# Mutating a minibinder against a Poribacteria DUF5678 protein

The target was a DUF5678 domain-containing protein from Poribacteria bacterium.

Target sequence: MREIIKYKPINKREFARKAKAIYETIRDEMEANYMGKIVAIDPETGDYFIGNSGIEAGQKARKRYPDKIFFLIRVGARAYTRL

Starting binder: QGGYGFFLGSMSPKDRRQFLLELADLLHKEFGMDVKDVKKRIKKAKSPEEAYKILKQAALDFAKKKNFSKKQYKTMYQYFFQLFDFLQ

In silico complex, binder last:
Amino acid sequence: MREIIKYKPINKREFARKAKAIYETIRDEMEANYMGKIVAIDPETGDYFIGNSGIEAGQKARKRYPDKIFFLIRVGARAYTRL
Amino acid sequence: QGGYGFFLGSMSPKDRRQFLLELADLLHKEFGMDVKDVKKRIKKAKSPEEAYKILKQAALDFAKKKNFSKKQYKTMYQYFFQLFDFLQ
């Protein structure tokens, strides 16, 4: 099976760090208005997209930026982390 | 250049699994894929990473069975996410 779409390499740690930093700047608004929703964040632009599901948020993000990778997080949920 | 993807590494294992169940429902809606058995396997998978592999393979098998065009493969891949190793 041939892959039609190629993914560019990313620094996963730095990608996640930048996206989490962006989310922190909007956390209070997201929790006030969008508790339980999914946010798709583009750490390169700082843009974000909100959906009732990860699929919905992701589709909105992809429509605007078809060639980017997005960081997904649920509003109000604790991010999974390793120490 | 170019690529698509979502980084699910900040989501809990439960939320990542739920995302895959929602993706299965989307594949059913968009392509008519029967997802009953694959959703049961996703729920029983030992990790979200295994659940992702299960869904990806089921979708690829379905696409092969239906002789998807290049355009259909592109559309299907736009819904999939690569799981990245990450610190949580």

All structures and outcomes here were computed by prediction, and none was measured experimentally.

## 1. E22L

E22L scored far below the starting binder, which remained the reference (the best design so far). E22, in the binder's first helix, had rested against target I55. Leucine might seem a natural partner for isoleucine, yet the mutant could not be reliably placed on the target. Perhaps the acidic group mattered, though the contacts did not show why.

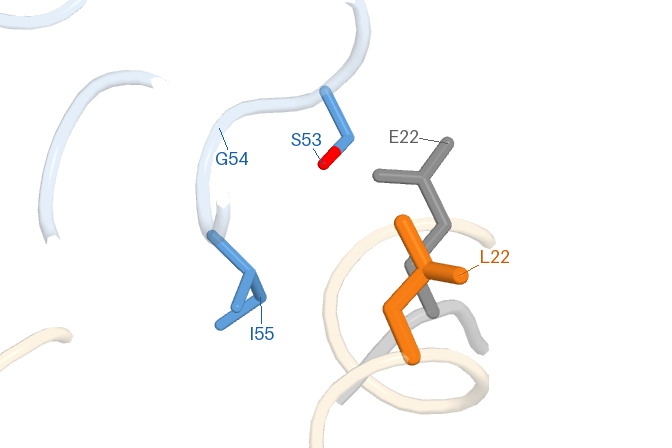
E22L beside target S53, G54 and I55, with the old side chain in gray, the new one in orange and target residues in blue. The close-ups each come from a single predicted structure, whose polar contacts are dashed; some don't hold up in repeat predictions, and the text doesn't count them.

## 2. F19W + L23V

F19W + L23V brought a large predicted loss, with no dependable binding mode. In the first helix, F19 had covered target G54, I55 and L72, while L23 also met I55. One side chain grew as the other shrank, and either could have spoiled the fit to this nonpolar patch.

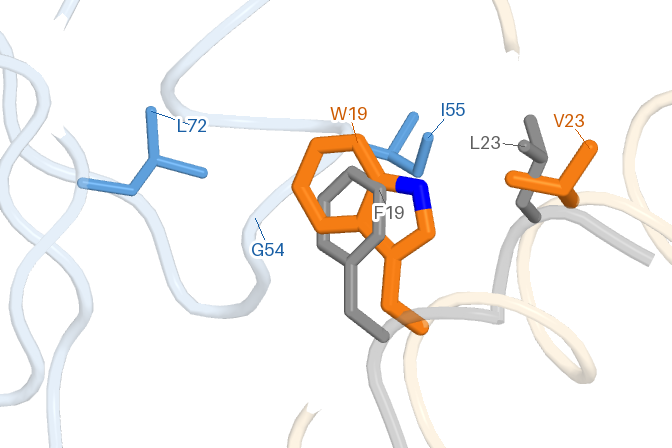
F19W + L23V with target G54, I55 and L72.

## 3. G9M + L87R + Q88Y

By the score, G9M + L87R + Q88Y was inferior to the reference. Loop position 9 traded a faint contact with target Y80 for one with A79, and the two new tail residues only grazed target K12.

The binder also shifted. Its Q78 gained a hydrogen bond to the target's P66 backbone, but Y4 left target D67, F6 left G58, and G5 lost its backbone hydrogen bond to F70. Loosening the first strand probably outweighed the additions.

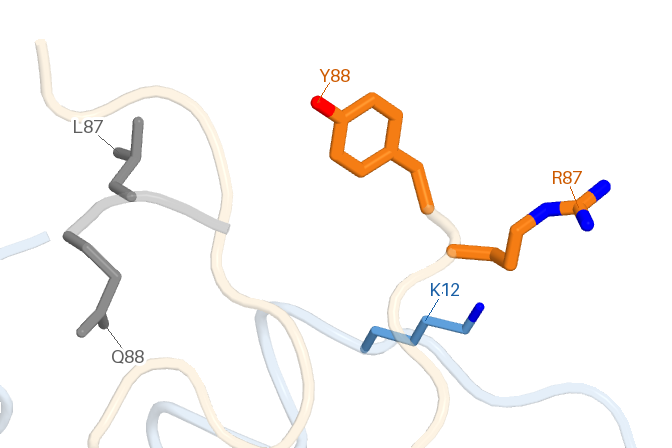
L87R + Q88Y near target K12, with the old binder superimposed on the new pose.

## 4. F7I + F80K

F7I + F80K scored below the reference. F7, on the first strand, had spread its ring across target K12, F15, A16 and F71. Isoleucine kept the backbone hydrogen bonds to target F70 and L72 and picked up I69, but no longer reached K12 or A16. Loop position 80 lost its light touch on target Y7.

As the pose moved, binder Y4 and Q82 parted from target D67 and Y7, respectively. The smaller side chain at 7 was a plausible cause, but it was not tested alone.

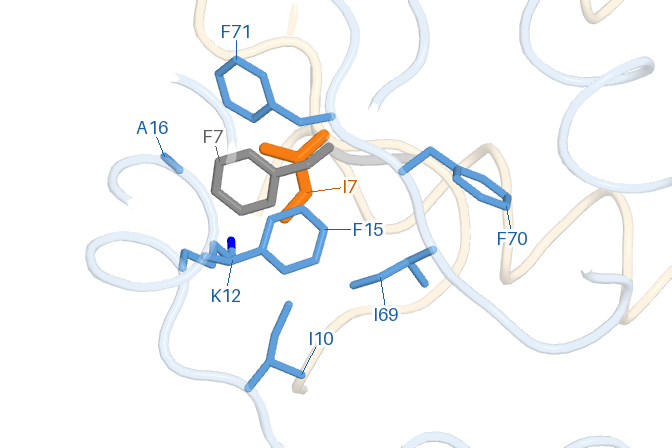
F7I among target K12, F15, A16, I69 and F71.

## 5. D15Y + D85Q

A large predicted loss followed D15Y + D85Q, and the model found no convincing complex. D15, in the first helix, had formed a salt bridge with target R74, which neutral tyrosine cannot reproduce. Loop residue D85 had only brushed target K12. Both mutations removed a negative charge near a basic residue, with the salt bridge the likelier casualty to matter.

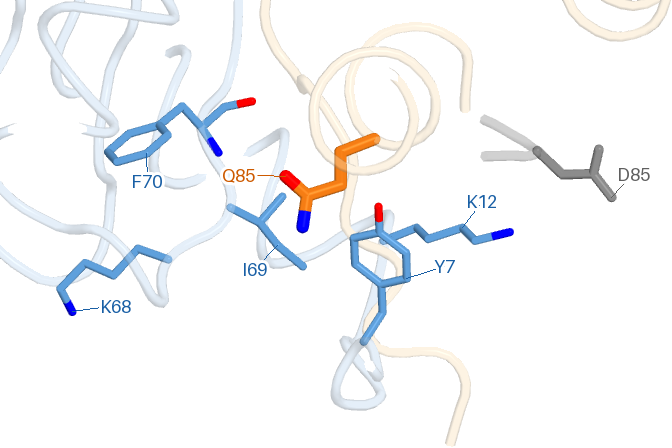
D85Q near target Y7, K12 and K68, with the mutant overlaid on the earlier pose.

## 6. F19V + L26S

F19V + L26S was greatly inferior by the score, and its placement was uncertain. Valine offered much less surface than F19 had laid over target G54, I55 and L72. Further along the helix, small, polar serine replaced another partner of I55. Together they probably left too little hydrophobic cover.

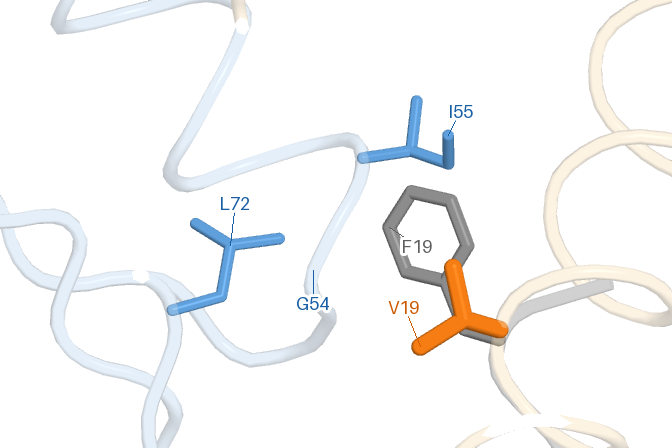
F19V facing target G54, I55 and L72.

## 7. M11T + Y73L + F84M

M11T + Y73L + F84M scored far below the reference and yielded no trustworthy pose. Loop residue M11 had contacted target L72, Y73 in the fourth helix had met target M1, and F84 on the second strand had leaned on target I10. With three separate sites altered at once, the loss could not be assigned to one.

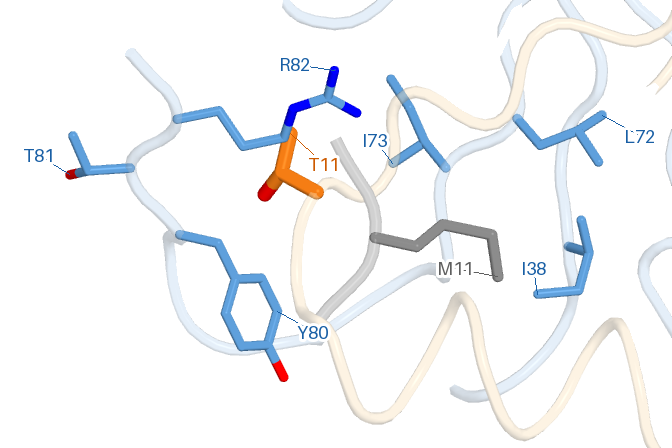
M11T near target I38, L72, I73 and Y80.

## 8. G3N + M11L + E22D

G3N + M11L + E22D gave a predicted gain and became the reference. In the N-terminal loop, G3 had only skimmed the target. N3 hydrogen-bonded to the target's K8 backbone, made a backbone-to-backbone bond with K68 and lay against I69. L11 kept target L72 and added I73, while D22 stayed on I55. Binder Q82 lost its hold on target Y7.

The new bonds and wider hydrophobic contact could both have helped. Unlike leucine, aspartate preserved the charge at 22, consistent with an acid being useful there.

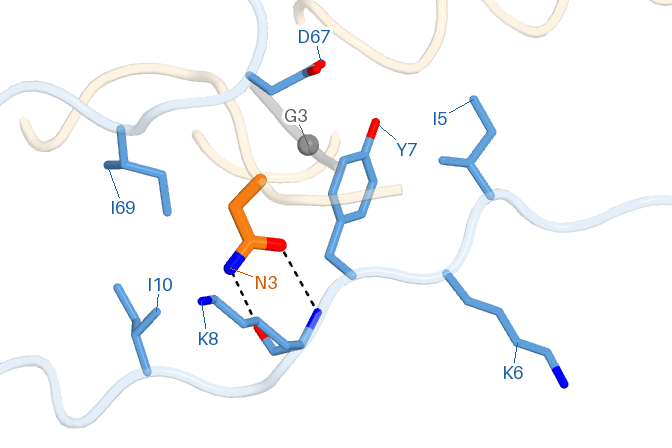
G3N alongside target Y7, K8, D67 and I69.

## 9. L11Y + Y73V

L11Y + Y73V scored below the new reference. Y11 still met target L72 and I73, and V73 reached target M1, which Y73 had ceased to contact consistently. However, binder F6 came away from target F70, and P13 from target Y80. The bulky tyrosine may have displaced its neighbours, although an effect of V73 could not be excluded.

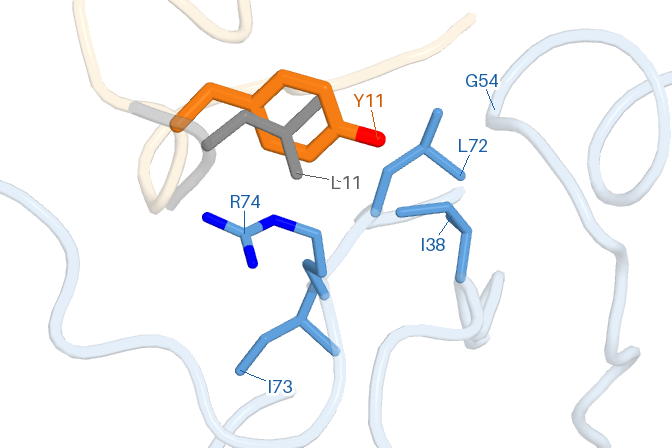
L11Y with target I38, L72, I73 and R74.

## 10. G5L

G5L alone produced a predicted loss. In the reference, this first-strand glycine made backbone hydrogen bonds with target K68 and F70. Leucine held no lasting contact, and neighbouring F6 lost F70 too. Having no side chain, glycine probably allowed a close approach or backbone conformation that leucine could not.

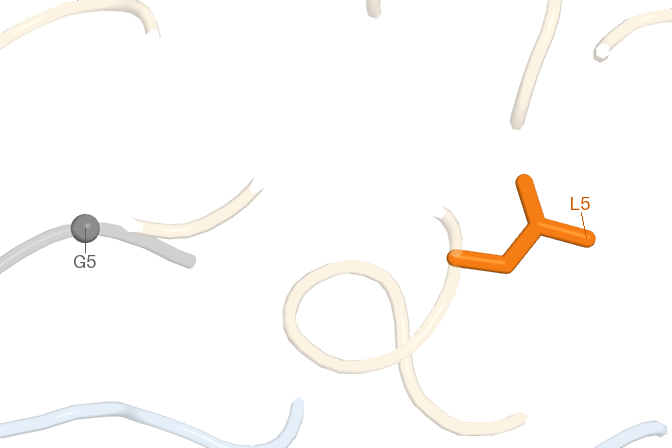
G5L, with the old binder superimposed on the new pose and no target residue near enough to draw.

## 11. L8M + L11I

The score put L8M + L11I far below the reference. Loop residue L8 had sat against target L72, whereas methionine only grazed F70 and L72. I11 retained target L72 and I73, but binder G5 lost its backbone bond to target K68. These modest changes did not fully explain so large a drop, though they suggested that shape mattered as well as hydrophobicity.

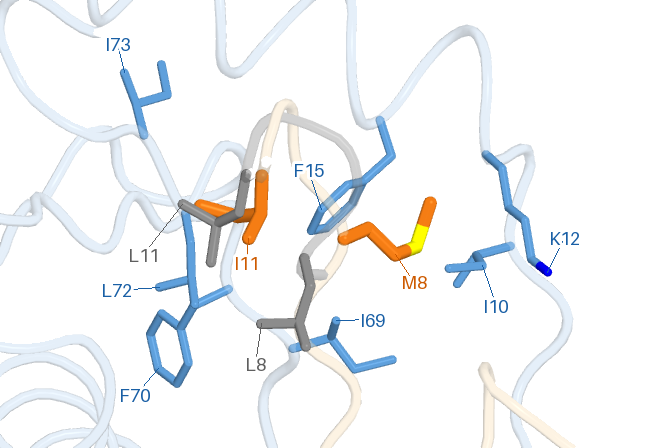
L8M + L11I near target I69, F70, L72 and I73.

## 12. F19A + Q82I

F19A + Q82I was a large predicted loss, leaving no reliable docked structure. Alanine removed the ring covering target G54, I55 and L72, while second-strand Q82 had been only marginally in touch with target Y7. Tryptophan, valine and alanine at 19 had now each accompanied a steep fall. That pointed to a close fit for phenylalanine, although each came with a second mutation.

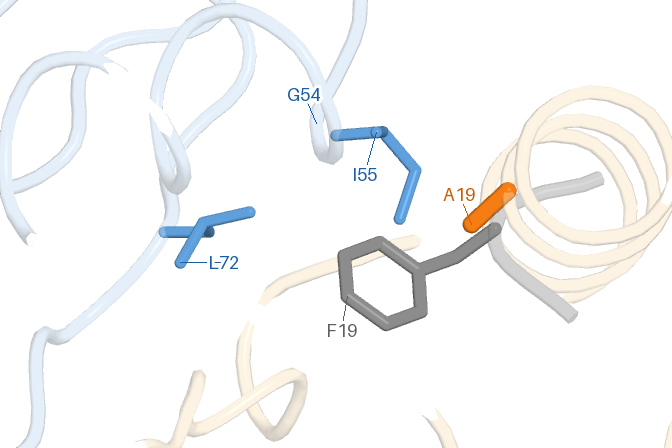
F19A opposite target G54, I55 and L72.

## 13. Q78V

Q78V scored about level with the reference and was not kept. This fourth-helix position lost a faint contact with target R62, while binder Y77 gained one with target Y7. The glutamine side chain apparently contributed little.

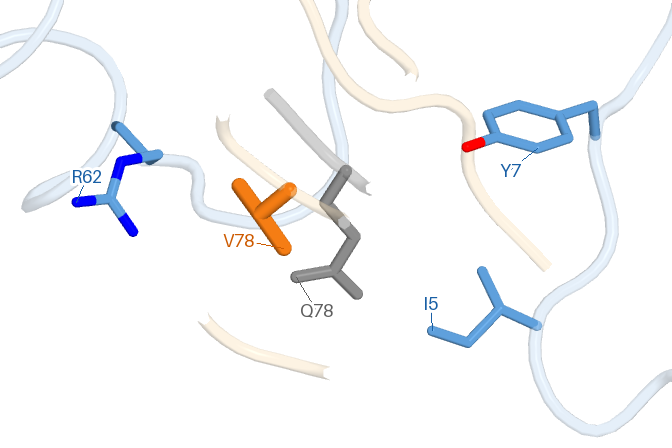
Q78V near target I5, Y7 and R62.

## 14. Y4F + F6V

Y4F + F6V was superior by the score and became the reference. Loop residue Y4 had contacted target R62 and D67. F4 kept R62, gave up D67 and spread over G58, A61, P66 and F70, adding a backbone hydrogen bond with P66. On the first strand, V6 retained only target L72, relinquishing G58 and F70. Binder Q88 also reached target K12.

The two mutations may have cooperated, with valine vacating space that a ring without a hydroxyl could fill more deeply. Neither was tested separately.

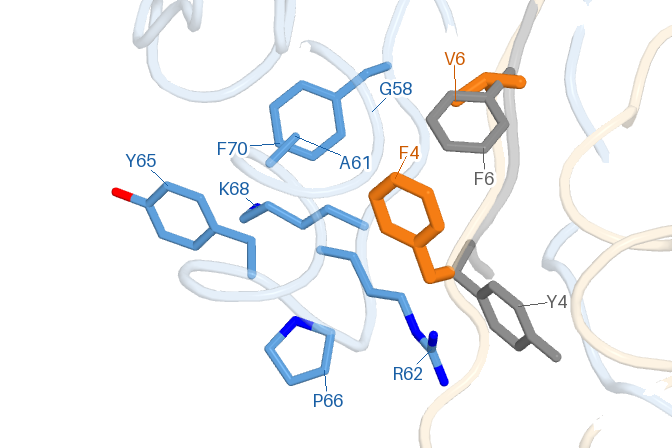
Y4F + F6V with target G58, A61, R62, P66 and F70.

## 15. S10G

S10G scored above the reference and was carried forward. The loop serine had touched target F71 and hydrogen-bonded to the L72 backbone, while glycine only skirted F71, L72, I73 and A79. The contacts therefore did not explain the gain. Glycine may have let the loop adopt a less strained conformation.

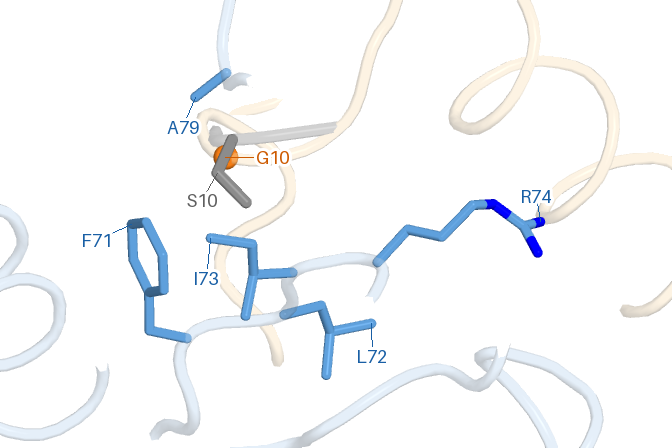
S10G beside target F71, L72, I73 and A79.

## 16. N67K + F86N

N67K + F86N delivered a predicted gain, and both were kept. Neither loop position had engaged the target consistently, and afterwards K67 still did not, while N86 just brushed target K12.

The main changes lay elsewhere. The binder's F80 backbone hydrogen-bonded to target R62, Q82 bonded to the target's K8 backbone, and L87 settled against K12. Binder F81 left target I55, and D15 lost its close packing with R74 but kept the salt bridge. The benefit was probably indirect, through repositioning of the binder's C-terminal segment.

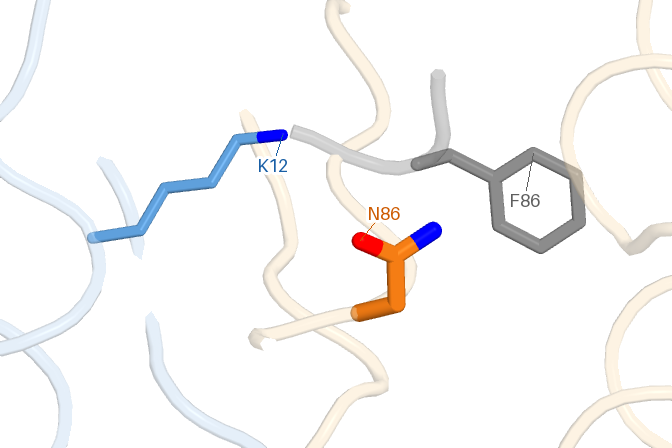
F86N near target K12, with the old binder superimposed on the new pose.

## The resulting design

The best design carried G3N + Y4F + F6V + S10G + M11L + E22D + N67K + F86N. It scored far above the start, with a confidently predicted interface.

Final binder: QGNFGVFLGGLSPKDRRQFLLDLADLLHKEFGMDVKDVKKRIKKAKSPEEAYKILKQAALDFAKKKKFSKKQYKTMYQYFFQLFDNLQ

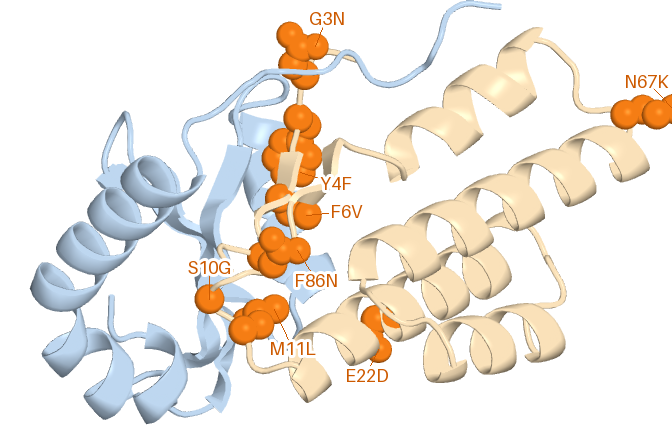
The final complex, with the target in pale blue, the binder in pale orange and side chains that differ from the start as orange spheres.

## What the predictions favored

The predictions favored a binder strand paired with the target's backbone, through G5 to K68 and F70, and through F7 to F70 and L72. Around it, they favored phenylalanine at 4 against target G58, A61, R62, P66 and F70, with a smaller valine at 6, and phenylalanine at 7 against target I10, K12, F15 and F71. The following loop did best with leucine at 8, glycine at 10 and leucine at 11, the last covering target L72 and I73.

On the first helix, the preferred set was F19 over target G54, I55 and L72, L23 and an acidic residue at 22 beside I55, and D15 paired with target R74. Binder Y77, Q82, F84 and L87 added contacts along the target's N-terminal stretch.

Single mutations argued against leucine at 5 or 22. Less directly, combined mutations argued against resizing F19, shrinking F7, removing the charge at 15 or replacing the leucines at 8 and 11. Across these mutants, the predictions favored hydrophobic side chains that fitted their sites and left the backbone pairing intact.